The target is a protein from Variovorax annotated as a transporter, and the sequence used here may be just one domain of it.

Target sequence: MNPDIQLRHDVFAQLNWDPAVNACDVDVCVENGVVTLRGEVADEAQRQAAERAARRTEGLTTLQNRLIVRDSAGLHTLTQRTA

The binder is an antibody Fv, starting from these chains: VH: EVKLHQSGAELVNPGASVKISCKAPGYTFSIAIMEWVKQRPGHGLEWIGEIDIEDGETNYNEKFKDKATFTADTSSNTAYMQLSSLTSDDSAVYYCAKSYGLYWGQGTTVTVSS VL: DIELTQSPSSMYASLGERVTITCKASQDIGKMLNWFQQKPGKSPKTLIYHAKFLADGVPSRFSGSGSGQDYSLIISSLEFEDMGIYYCLQNKKRPFTFGGGTKLELK

Co-folded model of the target and the binder:
Amino acid sequence: MNPDIQLRHDVFAQLNWDPAVNACDVDVCVENGVVTLRGEVADEAQRQAAERAARRTEGLTTLQNRLIVRDSAGLHTLTQRTA
Amino acid sequence: EVKLHQSGAELVNPGASVKISCKAPGYTFSIAIMEWVKQRPGHGLEWIGEIDIEDGETNYNEKFKDKATFTADTSSNTAYMQLSSLTSDDSAVYYCAKSYGLYWGQGTTVTVSS
Amino acid sequence: DIELTQSPSSMYASLGERVTITCKASQDIGKMLNWFQQKPGKSPKTLIYHAKFLADGVPSRFSGSGSGQDYSLIISSLEFEDMGIYYCLQNKKRPFTFGGGTKLELK
Repeated sequence: MNPDIQLRHDVFAQLNWDPAVNACDVDVCVENGVVTLRGEVADEAQRQAAERAARRTEGLTTLQNRLIVRDSAGLHTLTQRTA
Repeated sequence: EVKLHQSGAELVNPGASVKISCKAPGYTFSIAIMEWVKQRPGHGLEWIGEIDIEDGETNYNEKFKDKATFTADTSSNTAYMQLSSLTSDDSAVYYCAKSYGLYWGQGTTVTVSS
Repeated sequence: DIELTQSPSSMYASLGERVTITCKASQDIGKMLNWFQQKPGKSPKTLIYHAKFLADGVPSRFSGSGSGQDYSLIISSLEFEDMGIYYCLQNKKRPFTFGGGTKLELK
């Protein structure tokens, strides 16, 4: 078995099992043992919860958290510019 | 292949306490969440509670808050559940489970004598 | 507390039969429902998590479906090794709760 495929499955399970994490828009990529989380989450608390859940995976050594927070970037920034 | 190893069967007197251990090999123990589950014949499975080993936060099912106490020792990769004031209703198989049930211990049978 | 009602509590089925076990939650649990198999003398084994994802090493004849309050575990073609007790568990809201179990026996 390819160990990157197994590691991806194990991280996916951690994200989707953990009740603190909404992983529906999270993609898990693994190359040469490096795990990358991509996609979108609702807020920074979700981004951190996803990282913490992923780190509970046995055999994970390198994690790159590239999740984007969905709700904060455009609308809040535009409204705050008038201040 | 990663297995949780629980301490052996216990035969105890009513009113006594027992401490069940659950050893979890691997690098993730210090950030793990450990679940504890009770199984009596005819009563199925009951969630006792959990401990977040990273910060020590516990969540107990209200039914067990005066019965069970969770602790952990990160230096030995071992979680513990102490059961106090034992009665015949506490005779059961007790399981630890890591990661919300992705990994299970083999179970510890507690028998409270009459 | 969220109550899970499993149906049936027990059943007999033949080899090759399609088996469906249901789990109904007392409120919406957002697919935070997991299925376990327990064989005699063994600890529970995870089959399905998050309503529909197969755990590692689980045969593809097992599947899960559902949303909201209504969930199902399906065995597409029953094998001899599938005998045992099946439990659902919700992990949406603490205290986490199990269904009452379904004992599956071969005819």

The site joins a helical stretch of the target (Q6, H9, F12, A13, Q14, N16, W17) to another bearing R52, R55 and R56, with M1, D18, P19, T57 and E58 in loops. Binder residues are marked heavy or light and numbered sequentially along each chain; unmarked residues are the target's. All the complexes are modeled, and the binding outcomes are predictions drawn from them rather than measurements. Each mutant is made from, and compared with, the best design so far, called the incumbent.

Suppose heavy Y100R is introduced: what happens to binding? It is predicted to weaken greatly. The tyrosine, in CDR-H3, lies against W17, D18 and P19. Arginine might seem a partner for D18, but the mutant has no reliable pose, which suggests that a charge cannot replace the ring's broad packing surface.

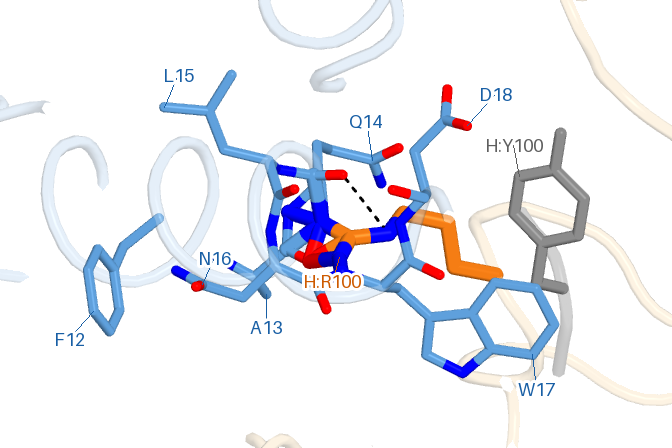
Heavy Y100R near W17 and D18, with the old side chain gray, the new one orange and target residues blue. In every panel, a dashed line is a polar contact in that particular model; the description keeps to bonds found in a majority of the models.

Does heavy I31E with heavy L102N raise, lower or preserve predicted binding? It lowers it sharply. Heavy I31, in CDR-H1, rests on R55 and R56 and hydrogen-bonds to R56 through its backbone, while heavy L102, in CDR-H3, rests on W17. Both swaps trade hydrophobic surface for polar groups, but the model is too uncertain to show which matters.

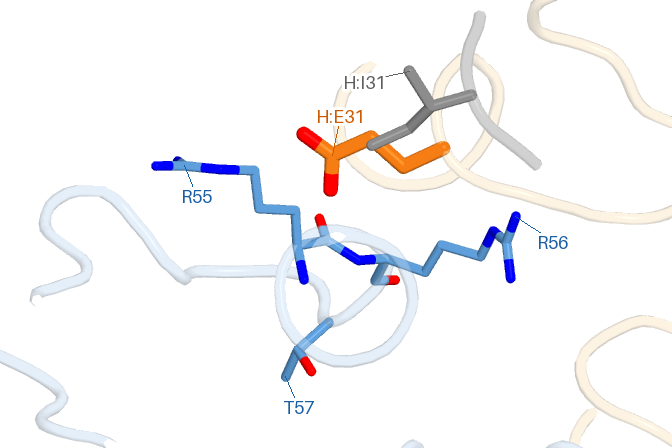
Heavy I31E near R55, R56 and T57, with the mutant laid onto the earlier pose.

Do heavy I33V, heavy G101P and light N91T together leave affinity intact? No, predicted affinity drops steeply. Heavy I33 (CDR-H1) leans on R56, heavy G101 (CDR-H3) grazes W17, and light N91 (CDR-L3) hydrogen-bonds to the W17 backbone. Valine and threonine have less reach and proline restricts the loop, so any of them could contribute. No trustworthy pose settles it.

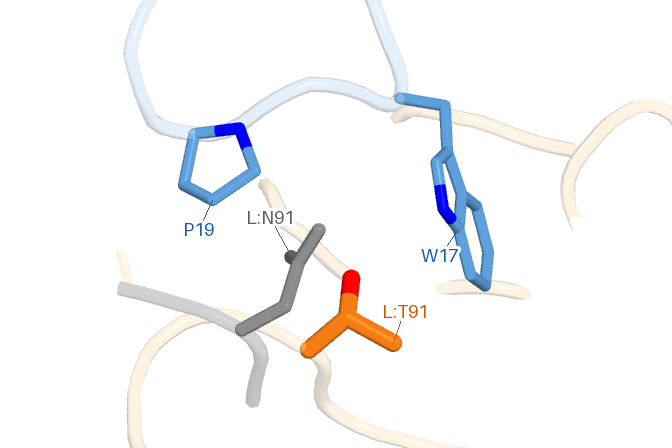
Light N91T beside W17 and P19.

Is heavy S99Y a neutral change? No, it is predicted to be detrimental. This CDR-H3 serine hydrogen-bonds to Q14. Tyrosine also has a hydroxyl, but carries it at the far end of a bulky ring. Crowding is a reasonable guess, though the mutant cannot be placed with confidence.

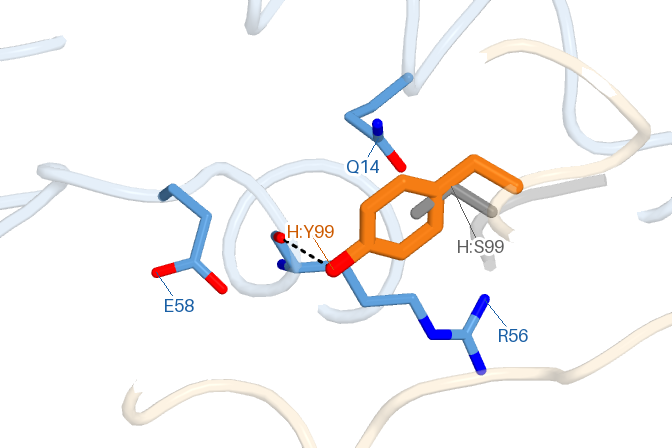
Heavy S99Y with Q14, R56 and E58.

Is the mutant with heavy I33L, heavy D52E and light N91W worse than the incumbent? Yes, its predicted binding is far worse. Leucine reshapes the side chain resting on R56, and glutamate lengthens a CDR-H2 residue that only brushes that arginine. Tryptophan puts a large ring where an amide bonds to the W17 backbone. The pose is unresolved, and the effects cannot be separated.

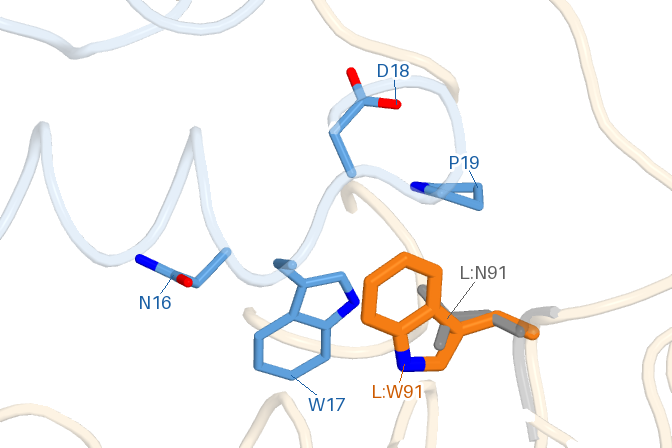
Light N91W near W17, D18 and P19, with the mutant laid onto the earlier pose.

Is heavy I33W with light M32G favourable or unfavourable for binding? Unfavourable, by the prediction. The first swap adds bulk against R56, and the second removes the CDR-L1 side chain that covers P19. Crowding at one spot or a gap at the other could explain it, but no dependable structure emerges.

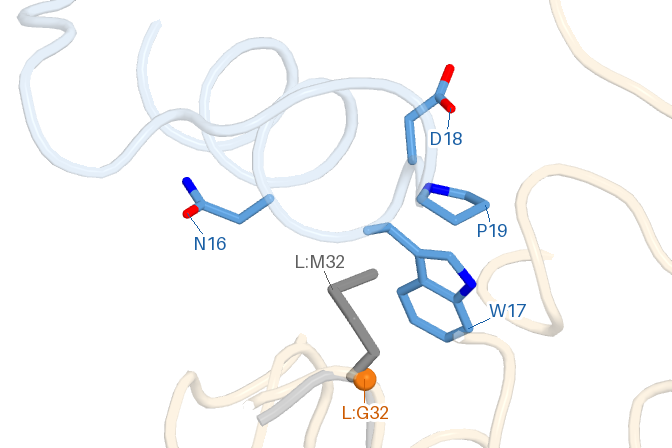
Light M32G near D18 and P19, with the mutant laid onto the earlier pose.

What happens if heavy Y100L and light N34L are introduced? Binding is expected to weaken greatly. Both original residues touch W17, the asparagine from CDR-L1. Leucine might seem a natural neighbor for tryptophan, yet the mutant finds no convincing pose. The shapes around W17 may matter more than hydrophobicity alone.

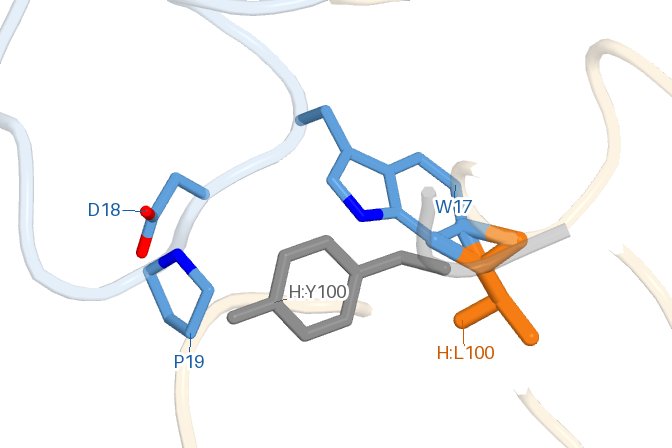
Heavy Y100L with W17, D18 and P19.

Does heavy D52W with heavy S99F raise, lower or preserve binding? It lowers predicted binding a great deal. An acid at the edge of R56 and the serine bonded to Q14 both become large aromatics. The new contacts are uncertain, but the result fits the earlier hint that heavy position 99 has little room for a ring.

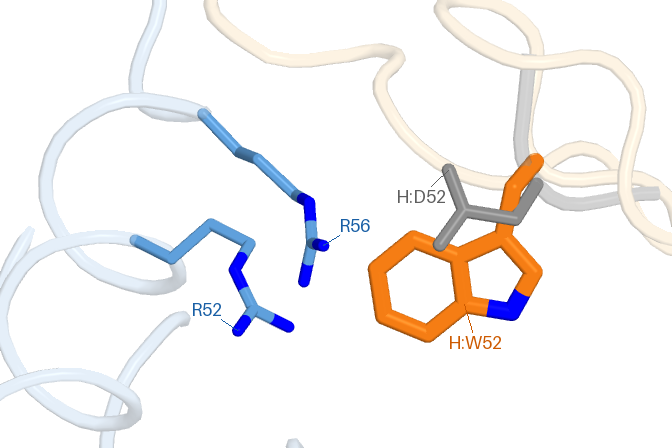
Heavy D52W near R52 and R56, with the mutant laid onto the earlier pose.

Does heavy Y103E leave affinity intact? No, predicted affinity drops. This tyrosine at the end of CDR-H3 scarcely reaches Q14, and the mutant has no reliable pose, so target contacts do not explain the loss. The ring may help support the loop.

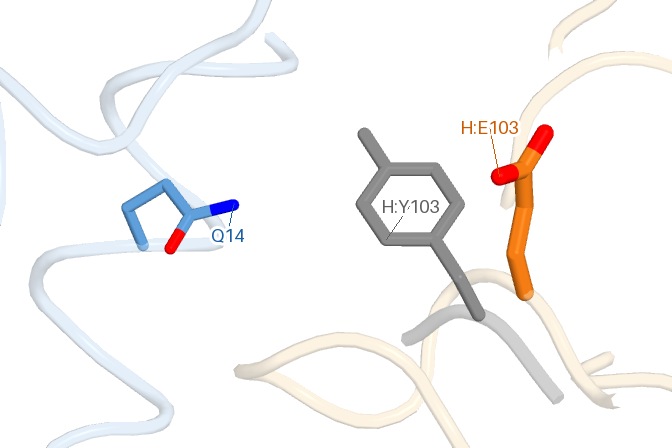
Heavy Y103E near Q14.

Is heavy L102Q neutral for binding? No, it is predicted to be beneficial, and this mutant becomes the incumbent. Glutamine keeps leucine's packing on W17 and adds a hydrogen bond to Q14. It plausibly suits a spot between a ring and a polar group, with reach that the shorter asparagine tried earlier lacks. Nearby, light N91 picks up P19, heavy S99 loses its bond to Q14, and heavy Y100 and light N34 slip off W17.

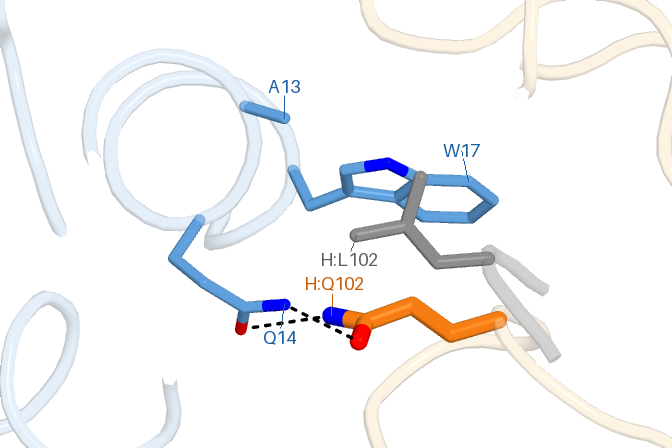
Heavy L102Q with A13, Q14 and W17.

Is the heavy G101P mutant worse than the new incumbent? Yes, it is predicted to bind less well. Glycine only grazes W17, and proline makes no lasting contact. Heavy Y100 gains packing on A13 and W17, and heavy Y103 on E58. However, heavy Y27 and heavy T28 in CDR-H1 lose their backbone hydrogen bonds to E58, and the threonine leaves R56. A stiffer CDR-H3 may shift the whole binder at the expense of those bonds.

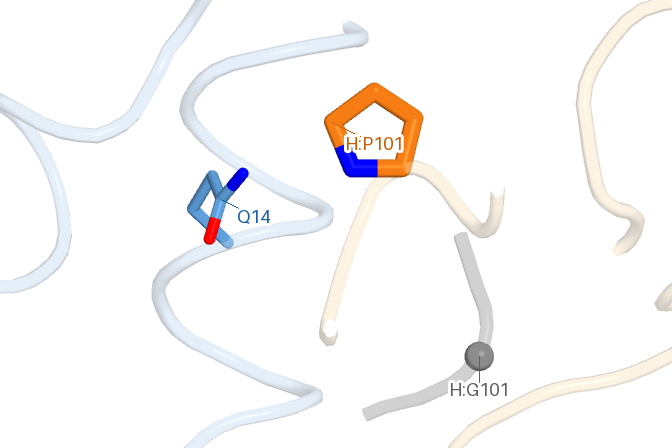
Heavy G101P near Q14, with the old binder laid onto the new pose.

Are heavy G101L, light A55D and light D56Y together favourable or unfavourable? Strongly favourable in the prediction, so all three swaps pass into the incumbent. Light D56, in CDR-L2, hydrogen-bonds to H9 in the preceding model but sits near the like-charged D10. Tyrosine removes that charge and packs on M1. Heavy L101 only skims W17, as glycine does, and light D55 gives up alanine's faint touch on it.

Elsewhere, light N34 and light F36 gain packing on W17, while light N91 leaves P19, and heavy D52 and heavy E54 lose the salt bridges to R52 seen in the preceding model. Better seating of W17 is a possible explanation, but this mutant cannot credit any single swap.

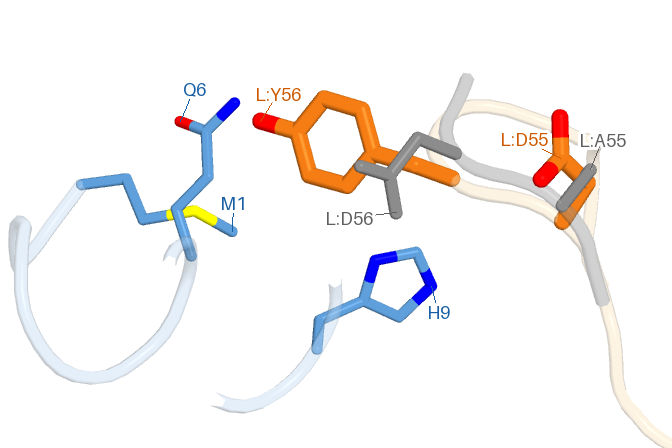
Light D56Y and light A55D near M1, Q6 and H9, with the old binder laid onto the new pose.

Suppose heavy S99D and light F53Y come next: what happens to binding? It is predicted to improve, and both swaps are carried forward. Contacts shift between models, and heavy S99 is again bonded to Q14 beforehand. Aspartate keeps that bond and adds packing on Q14 and R56, where a compact acid should suit the positive surroundings. In CDR-L2, light Y53 covers F12 and N16 just as phenylalanine does.

The R52 salt bridges return and heavy T28 gains a hydrogen bond to the R56 backbone, although heavy Q102 loses its bond to Q14. The contacts point toward the aspartate, but neither swap is tested alone.

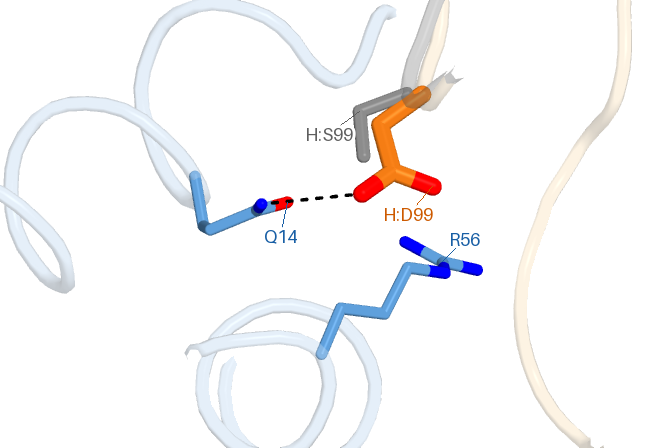
Heavy S99D with Q14 and R56.

Does light Y49G raise, lower or preserve predicted binding? It lowers it. This framework tyrosine spreads across F12, A13, N16 and W17, whereas glycine hardly reaches W17. Heavy Q102 recovers its bond to Q14, which apparently cannot make up for the missing ring against the helix.

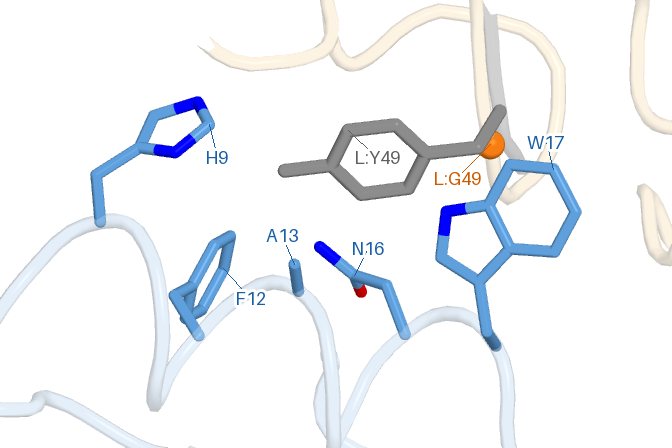
Light Y49G with F12, A13, N16 and W17.

Does reverting with light Y56D leave affinity intact? Yes, predicted affinity is about the same, and the incumbent keeps its tyrosine. Packing on M1, Q6 and H9 gives way to a hydrogen bond to Q6, the charge near D10 returns, and light Y49 loses touch with F12. So the earlier large gain may owe more to heavy G101L, light A55D or both, though their slight contacts do not show how.

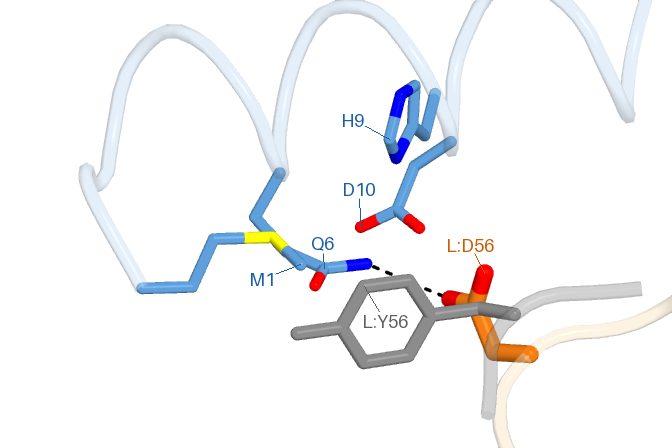
Light Y56D with M1, Q6, H9 and D10.

Is heavy D99H with light N34D a neutral change? No, it is predicted to be severely detrimental. Histidine still packs on R56 but loses the acid's charge and its contacts with Q14. Light D34 barely reaches W17, and heavy Y100 and light F36 stop packing on it, perhaps because a charge is poorly tolerated beside the ring. Heavy T28 also loses its bond to the R56 backbone. Hydrogen bonds gained from the heavy Y100 backbone to W17 and from heavy Q102 to Q14, plus light D55 packing on W17, seem not to compensate. Either swap could be responsible.

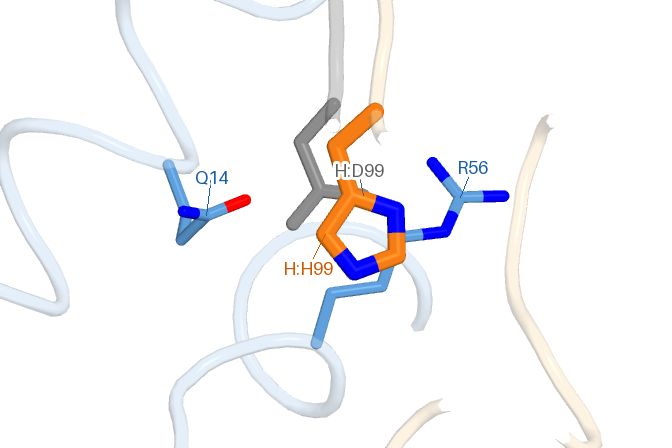
Heavy D99H with Q14 and R56.

The best design overall is the last incumbent, carrying heavy S99D, G101L and L102Q and light F53Y, A55D and D56Y. Its interface is confidently modeled, and it is predicted to bind far better than the starting design.

Final sequence: VH: EVKLHQSGAELVNPGASVKISCKAPGYTFSIAIMEWVKQRPGHGLEWIGEIDIEDGETNYNEKFKDKATFTADTSSNTAYMQLSSLTSDDSAVYYCAKDYLQYWGQGTTVTVSS VL: DIELTQSPSSMYASLGERVTITCKASQDIGKMLNWFQQKPGKSPKTLIYHAKYLDYGVPSRFSGSGSGQDYSLIISSLEFEDMGIYYCLQNKKRPFTFGGGTKLELK

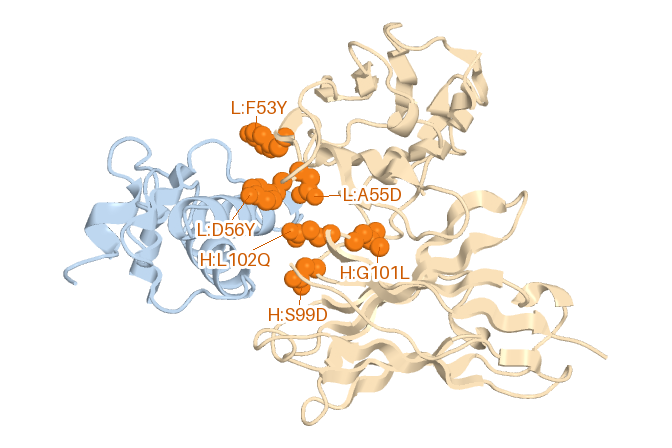
The final complex, with the target pale blue, the binder pale orange and side chains that differ from the start as orange spheres.

The predictions favor a binder that surrounds W17, using heavy Y100 and Q102 and light N34, F36, T46 and Y49, with light N91 bonding to its backbone. They favor aromatic rings at heavy 100, over W17 to P19, and at light 49, along the helix beside light Y53. Near Q14 they favor a small polar or acidic residue at heavy 99 and glutamine at heavy 102. On the arginine side, the best model has heavy I31 and I33 packing on R56, acids at heavy 52 and 54 pairing with R52, and heavy Y27 and T28 hydrogen-bonding to E58.

Heavy L101 and light D55 are worth keeping together, while light 56 accepts tyrosine or aspartate. The predictions disfavor rings at heavy 99, proline at heavy 101, and the swaps tried for the tyrosines at heavy 100, heavy 103 and light 49. Changes at heavy 31, 33 and 52 and light 32, 34 and 91 also call for caution, though they fare poorly only in combinations and are never tested alone.